# Editing an antibody Fv against translation initiation factor IF-3

The target is translation initiation factor IF-3 from Pseudomonadota, possibly a single domain of it: MGDCNISTPDNKQNRKNQEIRVPRVRVIGSDGEMVGVLSRDEALAKAEEEGLDLVEIQPQADPPVCKIMDFGKFKFEQQKMANEAKKKTKQVE

The starting Fv, with VH and VL each numbered sequentially: VH: EVQLVQSGAEVKKPGSSVKVSCKASGGTFRNLAISWVRQAPGQGLEWMGGYIAYLRTENYAQKFQGRVTITADESTSTAYMELSSLRSEDTAVYYCARVRDREDGGPPVLADGFAYWGQGTLVTVSS VL: DIQMTQSPSSLSASVGDRVTITCRASQSVYKFLNWYQQKPGKAPKLLIYDASSLQSGVPSRFSGSGSGTDFTLTISSLQPEDFATYYCQQSLVTPLTFGQGTKLEIK

In silico complex, binder last:
Amino acid sequence: MGDCNISTPDNKQNRKNQEIRVPRVRVIGSDGEMVGVLSRDEALAKAEEEGLDLVEIQPQADPPVCKIMDFGKFKFEQQKMANEAKKKTKQVE
Amino acid sequence: EVQLVQSGAEVKKPGSSVKVSCKASGGTFRNLAISWVRQAPGQGLEWMGGYIAYLRTENYAQKFQGRVTITADESTSTAYMELSSLRSEDTAVYYCARVRDREDGGPPVLADGFAYWGQGTLVTVSS
Amino acid sequence: DIQMTQSPSSLSASVGDRVTITCRASQSVYKFLNWYQQKPGKAPKLLIYDASSLQSGVPSRFSGSGSGTDFTLTISSLQPEDFATYYCQQSLVTPLTFGQGTKLEIK
Repeated sequence: MGDCNISTPDNKQNRKNQEIRVPRVRVIGSDGEMVGVLSRDEALAKAEEEGLDLVEIQPQADPPVCKIMDFGKFKFEQQKMANEAKKKTKQVE
Repeated sequence: EVQLVQSGAEVKKPGSSVKVSCKASGGTFRNLAISWVRQAPGQGLEWMGGYIAYLRTENYAQKFQGRVTITADESTSTAYMELSSLRSEDTAVYYCARVRDREDGGPPVLADGFAYWGQGTLVTVSS
Repeated sequence: DIQMTQSPSSLSASVGDRVTITCRASQSVYKFLNWYQQKPGKAPKLLIYDASSLQSGVPSRFSGSGSGTDFTLTISSLQPEDFATYYCQQSLVTPLTFGQGTKLEIK
């Protein structure tokens, strides 16, 4: 998303960790392993064991899909991709 | 438009190895999540393993663990699957397949459904 | 491993018919199920993902339904180009597994 002025709706923000309130989630591991469906507490514990976050990446799925990942790194890389897209737009002009 | 182009057919002897390439174009390497799926003559589809580029990780079906190696070359946007200790039961068409693009621009996962397929590579193992 | 079983193994139908193909999982896969079409000598083509979502470019005569262990692919009005083998595939856990296929022949 690379929106430097956060004036748009933050409904695009991924929920993480304790913000995830559903009883079960589909979990994708930090290395991309398809773990399956875990309870919320099991999924949180798995992320905590690795020192990572549990991040909801597909909230409309049933159960919601979550990925174990470094959320800060994810947000940083999203911003980096957005900045690179702005550079391409300037080149076209 | 995403395209996957595979290396050509091969005939191999039992006990040897084969390495099939899959060159991806029409997208960025970082978004590459590719699986290898094989199909023996007259049979169904069998998932072997996959590779997720932004993670630089591989995942293998347990059945193939120890015999299959999946790698990628970022500079050429090419994925590879190498199967060792070949047996006649390994005679099959080998496909590479890439997951569909996510609408939300999020990280690709191997579970997203295979929207793009290579043309297939026939590997025949005969004595 | 999650075993996927399709029914029927083959069927014959006429152009214009409504065709239903079923897929049963050995344990719940929730809605994490995909459908593919494969014509002879060609790679598979994704039709339906997440049980009921239609892939871009796929005709609306194809639809998917179900959750848990029982899933259905429906072709509402069969066309001549729909001759193919159809596969379901669970996408919940590795190894990803496919059904054995349903061969659709036009009479």

All structures and binding outcomes here are computed predictions, not experimental measurements.

## 1. VL Lys31 to Tyr

With VL Lys31 to Tyr in CDR-L1, the Fv is predicted to bind far worse than the starting design. The lysine only grazes target Asp62, and the variant has no reliable pose. Losing a positive charge near that acid may matter more than the light contact suggests.

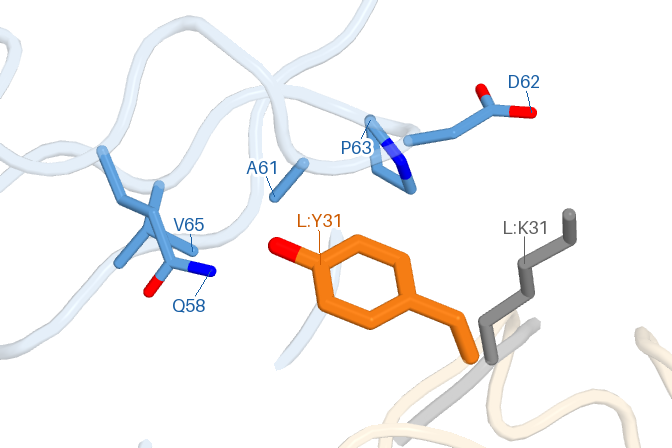
VL Lys31 to Tyr, overlaid on the earlier pose, with the old side chain gray, the new one orange and target residues, including Asp62 and Pro63, blue. The close-ups each come from a single predicted structure, whose polar contacts are dashed; some don't hold up in repeat predictions, and the text doesn't count them.

## 2. VL Phe32 to Ile and VL Leu92 to Arg

Pairing VL Phe32 to Ile in CDR-L1 with VL Leu92 to Arg in CDR-L3 is predicted to be very damaging. The phenylalanine lies against target Arg26, Pro63 and Val65, while the leucine touches target Arg26 and Gly36. No dependable pose emerges. The lost ring or a new positive charge beside target Arg26 could each be responsible.

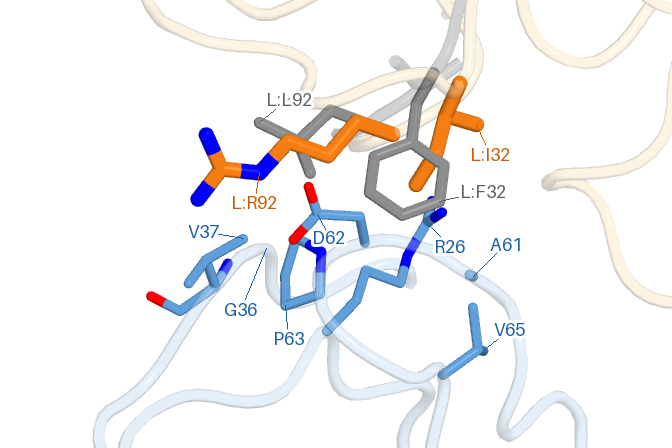
VL Phe32 to Ile and VL Leu92 to Arg, overlaid on the earlier pose near target Arg26, Gly36 and Pro63.

## 3. VL Tyr30 to Arg

The design with VL Tyr30 to Arg in CDR-L1 is predicted to bind far worse. The tyrosine hydrogen-bonds to target Arg24 and rests against it and target Val37 and Pro63. Arginine might repel target Arg24, though the variant's placement is too uncertain to show this.

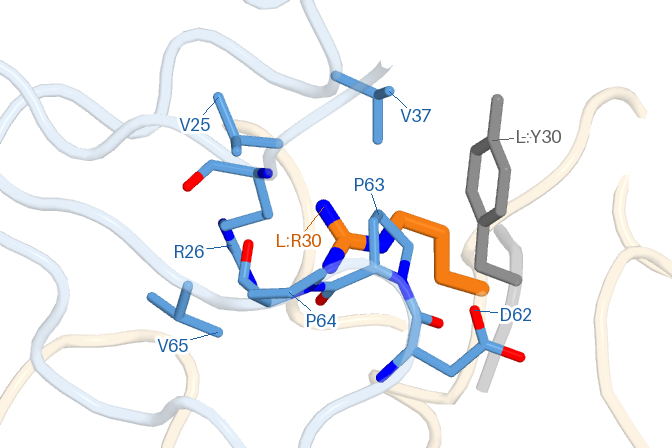
VL Tyr30 to Arg, overlaid on the earlier pose near target Arg26, Val37 and Pro63.

## 4. VL Leu92 to Pro

VL Leu92 to Pro is predicted to be severely damaging. Besides its packing, the leucine makes a backbone hydrogen bond to target Arg26. Proline restricts the backbone and could distort this part of CDR-L3, but there is no trustworthy pose to check.

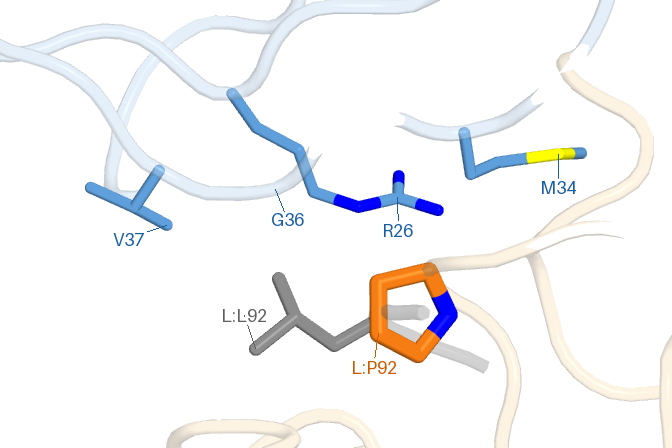
VL Leu92 to Pro, with target Arg26, Met34, Gly36 and Val37.

## 5. VH Ile52 to Arg

After VH Ile52 to Arg in CDR-H2, the Fv is predicted to bind much worse. The isoleucine sits against target Gly32, and the variant cannot be placed with confidence. Packing against glycine means approaching the backbone closely, which may leave little room for a long, charged side chain.

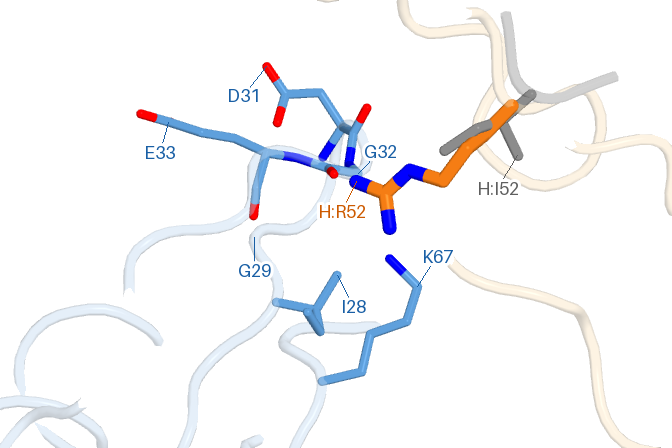
VH Ile52 to Arg, overlaid on the earlier pose near target Asp31, Gly32 and Lys67.

## 6. VH Tyr54 to Asp and VL Thr94 to Val

Together, VH Tyr54 to Asp in CDR-H2 and VL Thr94 to Val in CDR-L3 are predicted to be highly damaging. The tyrosine brushes target Lys67, and the threonine leans on target Met34. One edit trades a ring for a charge and the other removes a hydroxyl. Their effects cannot be separated, and no reliable pose results.

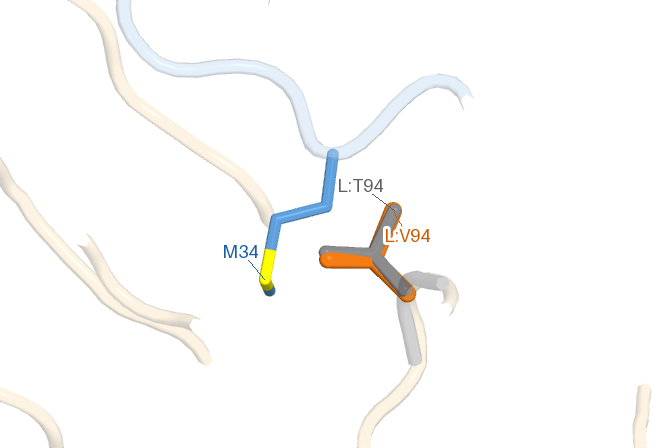
VL Thr94 to Val, overlaid on the earlier pose beside target Met34.

## 7. VL Lys31 to Trp

VL Lys31 to Trp gives a design that is predicted to bind far worse. As with tyrosine, an aromatic ring replaces the charge near target Asp62 and the pose becomes uncertain. Lost attraction or added bulk would fit both results. The starting design remains the running best.

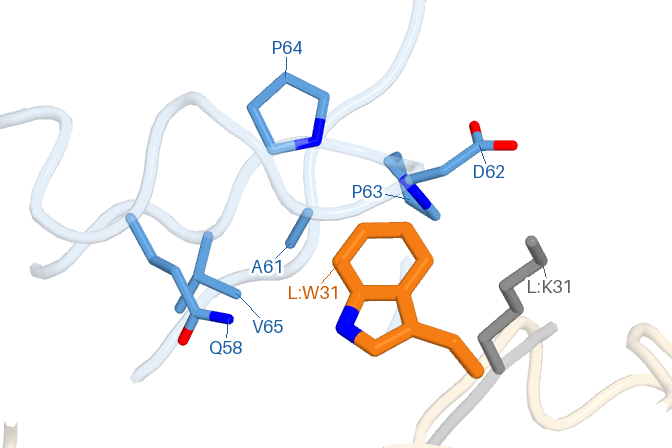
VL Lys31 to Trp, overlaid on the earlier pose near target Gln58, Asp62 and Pro63.

## 8. VH Leu110 to Ser

With VH Leu110 to Ser in CDR-H3, the Fv is predicted to bind far better and becomes the running best. The leucine hardly reaches target Met34, whereas the serine fits against target Ile28.

Elsewhere, VH Tyr54 meets target Glu77, VH Asn59 hydrogen-bonds to the backbone of target Asp31, and VH Arg30 nears the like charge of target Lys80. VH Ile52 leaves target Gly32, while target Asp31 loses its packing with VH Leu55 and its hydrogen bond with VH Thr57. The smaller residue may let the whole Fv settle differently.

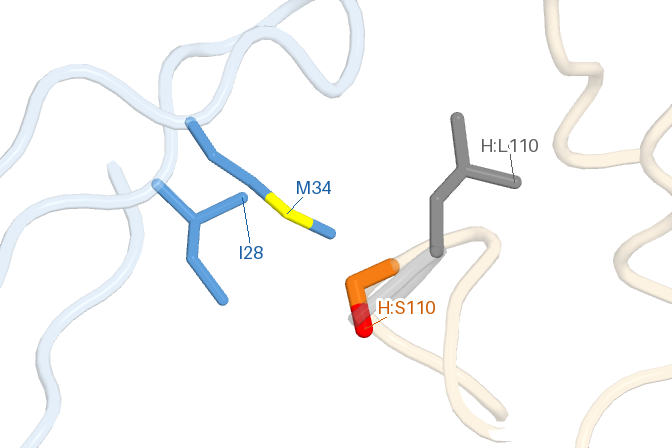
VH Leu110 to Ser near target Ile28 and Met34, with the old binder overlaid on the new pose.

## 9. VH Pro107 to Val

VH Pro107 to Val in CDR-H3 is predicted to be advantageous and is carried forward with VH Ser110. The proline lies on the target helix at Phe74, Glu77, Gln78 and Met81. In a shifted pose, valine instead packs against target Ile57, bonds to it backbone to backbone, and makes a backbone hydrogen bond to target Gln58. Proline lacks an amide hydrogen, so replacing it plausibly lets the loop pair with this strand.

VH Leu55 and Thr57 also reach target Lys67, and VH Arg102 hydrogen-bonds to target Gln58. VH Arg30 moves away from target Lys80 and loses its salt bridge to target Glu77, which VH Tyr54 also leaves.

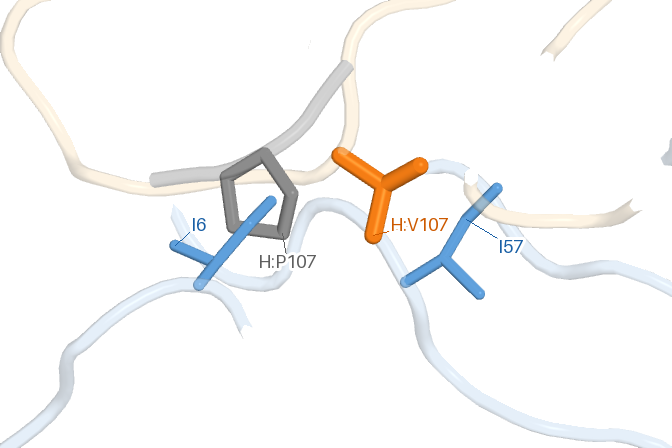
VH Pro107 to Val near target Ile6 and Ile57, with the old binder overlaid on the new pose.

## 10. VH Asp104 to Arg and VL Leu96 to Ile

The design combining VH Asp104 to Arg in CDR-H3 and VL Leu96 to Ile in CDR-L3 is predicted to bind worse than the running best. The positions keep their respective partners, target Gln60 and Met34. VL Thr94 gains contact with target Glu33, and VH Ala111 loses target Met34. These small changes do not explain the result.

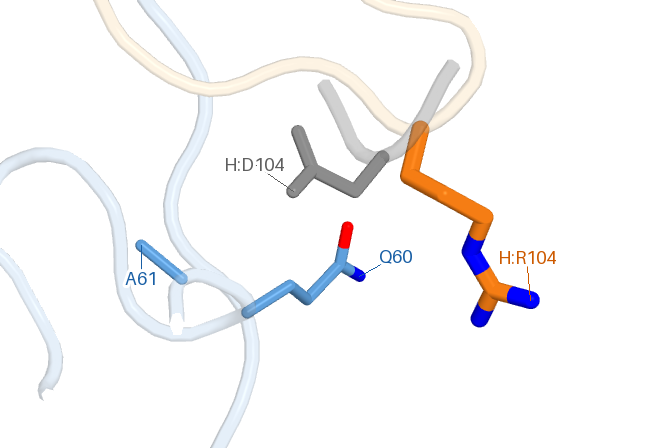
VH Asp104 to Arg, with target Gln60 and Ala61.

## 11. VH Arg102 to Ser and VL Phe32 to Leu

VH Arg102 to Ser in CDR-H3, made with VL Phe32 to Leu, is predicted to be strongly damaging. The arginine packs against and hydrogen-bonds to target Gln58, while serine makes no lasting contact. Leucine keeps target Arg26 but loses target Pro63, and VH Val109 comes off target Ile28. Either smaller side chain may lack the necessary reach.

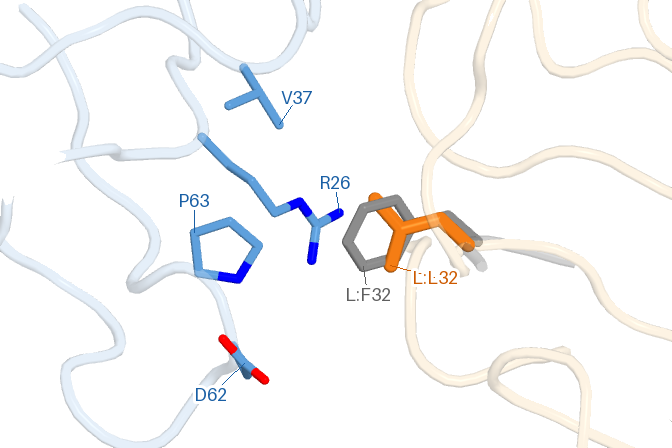
VL Phe32 to Leu, with target Arg26, Val37, Asp62 and Pro63.

## 12. VH Tyr54 to Phe and VH Arg102 to Pro

With VH Tyr54 to Phe and VH Arg102 to Pro, the Fv is predicted to bind worse. Phenylalanine keeps the tyrosine's contact with target Phe74 and adds target Gln78, while VL Thr94 gains a hydrogen bond to target Glu33. Proline still touches target Gln58 but loses the hydrogen bond. That loss may outweigh the gains, although neither edit is tested alone.

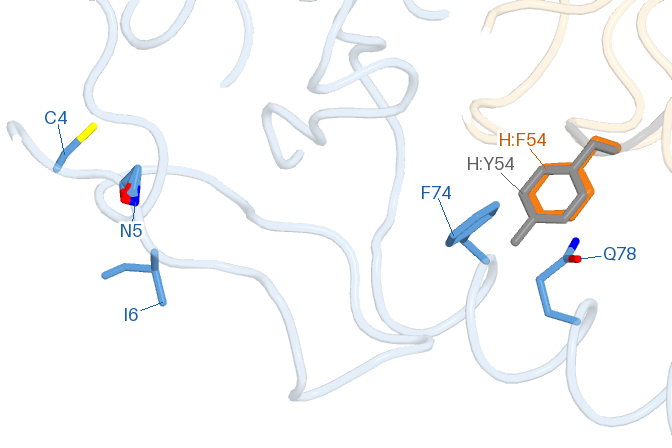
VH Tyr54 to Phe, with target Ile6, Phe74 and Gln78.

## 13. VH Arg30 to Ser

VH Arg30 to Ser in CDR-H1 is predicted to be tolerated, with binding about unchanged. The arginine rests on target Met81, and serine has no stable partner, so this contact appears dispensable. The running best keeps arginine.

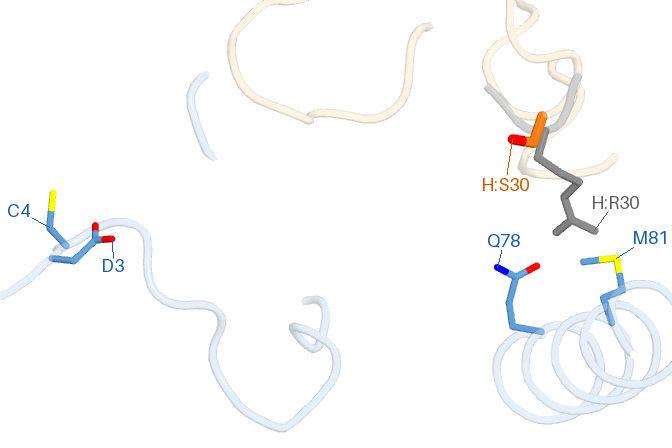
VH Arg30 to Ser, with target Gln78 and Met81.

## 14. VH Val109 to Thr

The design with VH Val109 to Thr in CDR-H3 is predicted to bind about as well as the running best. Similar in shape to valine, threonine stays against target Ile28 and adds a hydrogen bond to target Gln58, while VH Ala111 loses target Met34. The new bond may only repay the cost of taking a hydroxyl out of water. The edit is not kept.

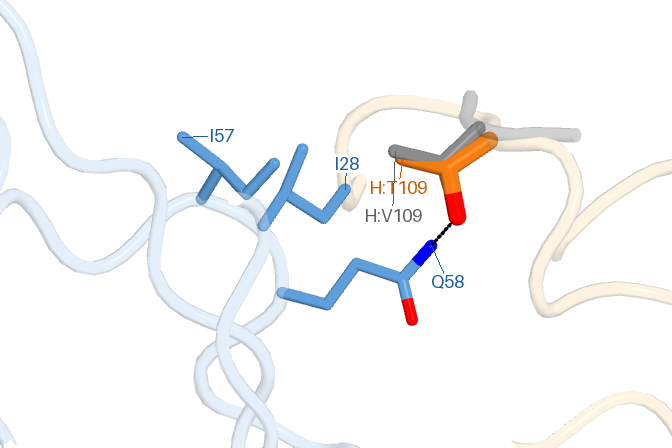
VH Val109 to Thr, with target Ile28, Ile57 and Gln58.

## 15. VH Tyr54 to His and VH Arg102 to Thr

Combining VH Tyr54 to His with VH Arg102 to Thr is predicted to be very damaging. The original residues engage target Phe74 and Gln58 respectively, and the variant has no credible pose to show what becomes of either contact.

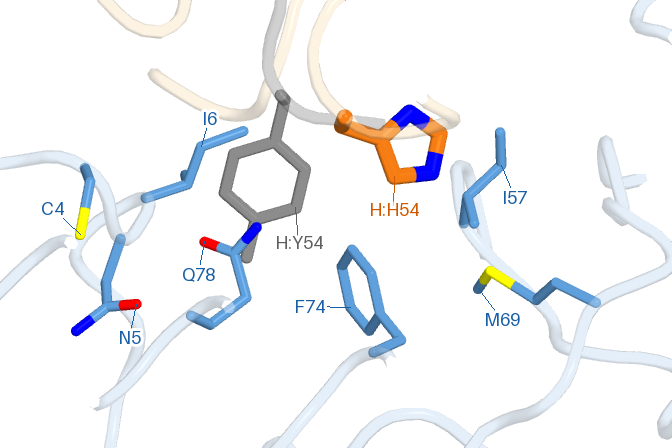
VH Tyr54 to His, overlaid on the earlier pose near target Met69, Phe74 and Gln78.

## 16. VH Tyr54 to His

With VH Tyr54 to His alone, the Fv is predicted to bind worse. Histidine stays against target Phe74 and adds a hydrogen bond to target Gln78, so the contacts do not account for the decline. The larger drop in design 15 suggests that VH Arg102 to Thr does additional harm there.

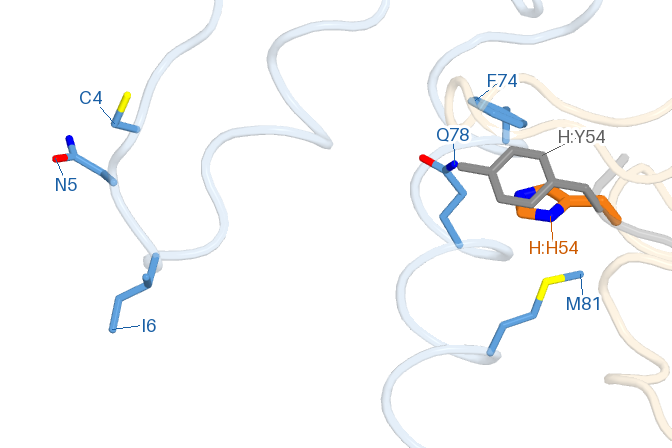
VH Tyr54 to His, with target Phe74, Gln78 and Met81.

## 17. VH Tyr54 to Asn and VL Leu92 to Asn

VH Tyr54 to Asn and VL Leu92 to Asn are together predicted to be advantageous, and both join the running best. VH Asn54 exchanges packing against target Phe74 for backbone and side-chain hydrogen bonds to target Gln78. VL Asn92 gives up the leucine's packing with target Gly36 and only skims that area, and VH Ala111 loses target Met34.

Asparagine's amide suits a glutamine partner, but histidine also bonds to target Gln78 without benefit. The gain could reflect asparagine's particular geometry, the VL edit, or both.

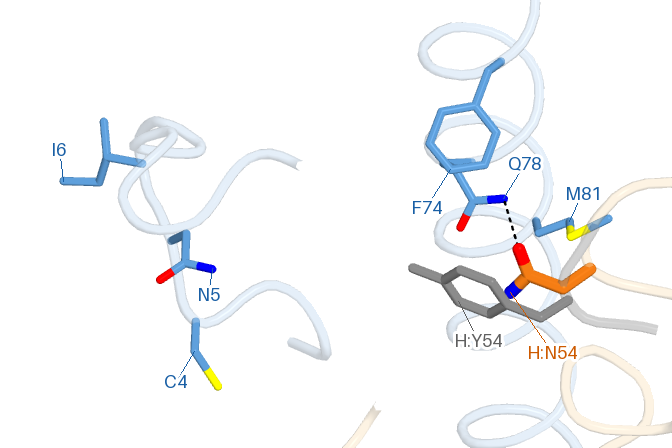
VH Tyr54 to Asn, with target Phe74, Gln78 and Met81.

## 18. VH Val107 to Pro

Reverting VH Val107 to Pro gives a design that is predicted to bind worse, so valine stays. Proline loses the backbone bonds to target Ile57 and Gln58 and only grazes the latter. VH Val109 picks up target Ile57, Gln58 and Val65, but VH Asn54 loses its bonds to target Gln78 and VH Leu55 leaves target Met69. This supports the strand pairing inferred in design 9.

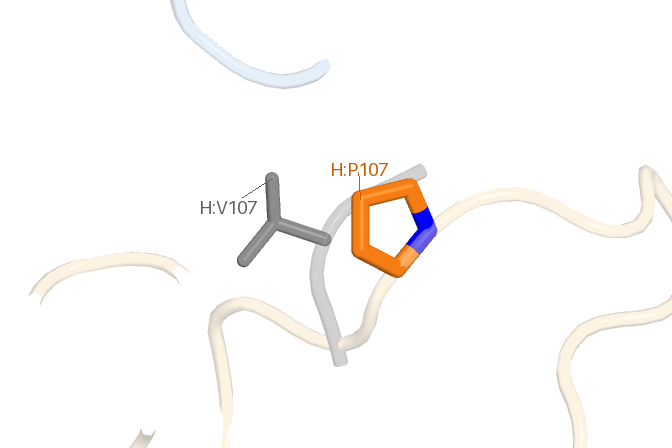
VH Val107 to Pro, with the old binder overlaid on the new pose and no target residue near enough to draw.

## The final design and what the target wants

The overall best is design 17, which is predicted to bind far better than the start and has a confidently modelled interface. It carries VH Tyr54 to Asn, VH Pro107 to Val, VH Leu110 to Ser and VL Leu92 to Asn.

Final sequence: VH: EVQLVQSGAEVKKPGSSVKVSCKASGGTFRNLAISWVRQAPGQGLEWMGGYIANLRTENYAQKFQGRVTITADESTSTAYMELSSLRSEDTAVYYCARVRDREDGGVPVSADGFAYWGQGTLVTVSS VL: DIQMTQSPSSLSASVGDRVTITCRASQSVYKFLNWYQQKPGKAPKLLIYDASSLQSGVPSRFSGSGSGTDFTLTISSLQPEDFATYYCQQSNVTPLTFGQGTKLEIK

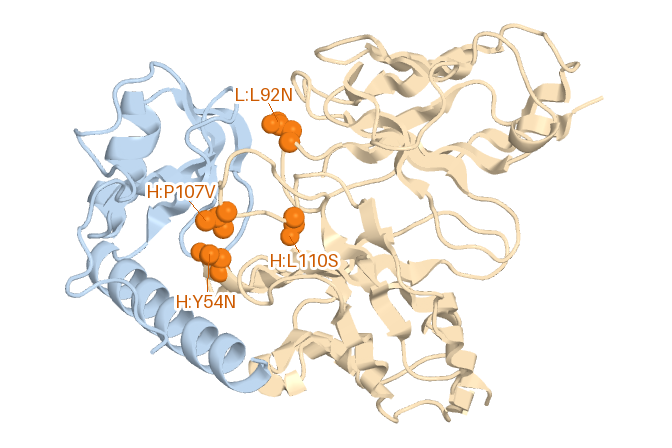
The final complex, with the target pale blue, the binder pale orange and side chains that differ from the start as orange spheres.

The predictions favor a CDR-H3 that fits closely against the target's strands. That means small serine over leucine at VH 110, a backbone at VH 107 able to pair with target Ile57, and valine or threonine at VH 109 against target Ile28. VH Arg102 and Asp112 hydrogen-bond to target Gln58. Every design replacing that arginine is predicted to bind worse, though each carries a second edit.

In CDR-H2, the favored model has nonpolar VH Leu55 among target Ile57, Lys67, Met69 and Phe74, and VH Arg56 in a salt bridge with target Glu77, neither tested by an edit. An amide at VH 54 faces target Gln78, with support only alongside VL Asn92. In CDR-H1, VH Arg30 appears replaceable.

In VL, the predictions favor keeping aromatic Tyr30 and Phe32 against target Val37 and Arg26, and VL Lys31, which ends in a salt bridge with target Asp62. VL Ser91 bonds through its backbone to target Arg26, and polar VL Thr94 bonds to target Glu33 and the backbone of target Met34.

The predictions disfavor proline at VH 107 and, at least in the starting design, proline at VL 92, bulky aromatics at VL 31, and arginine at VL 30 or VH 52. They favor an added hydrogen bond only in some settings, so a new bond alone is no reason to keep an edit.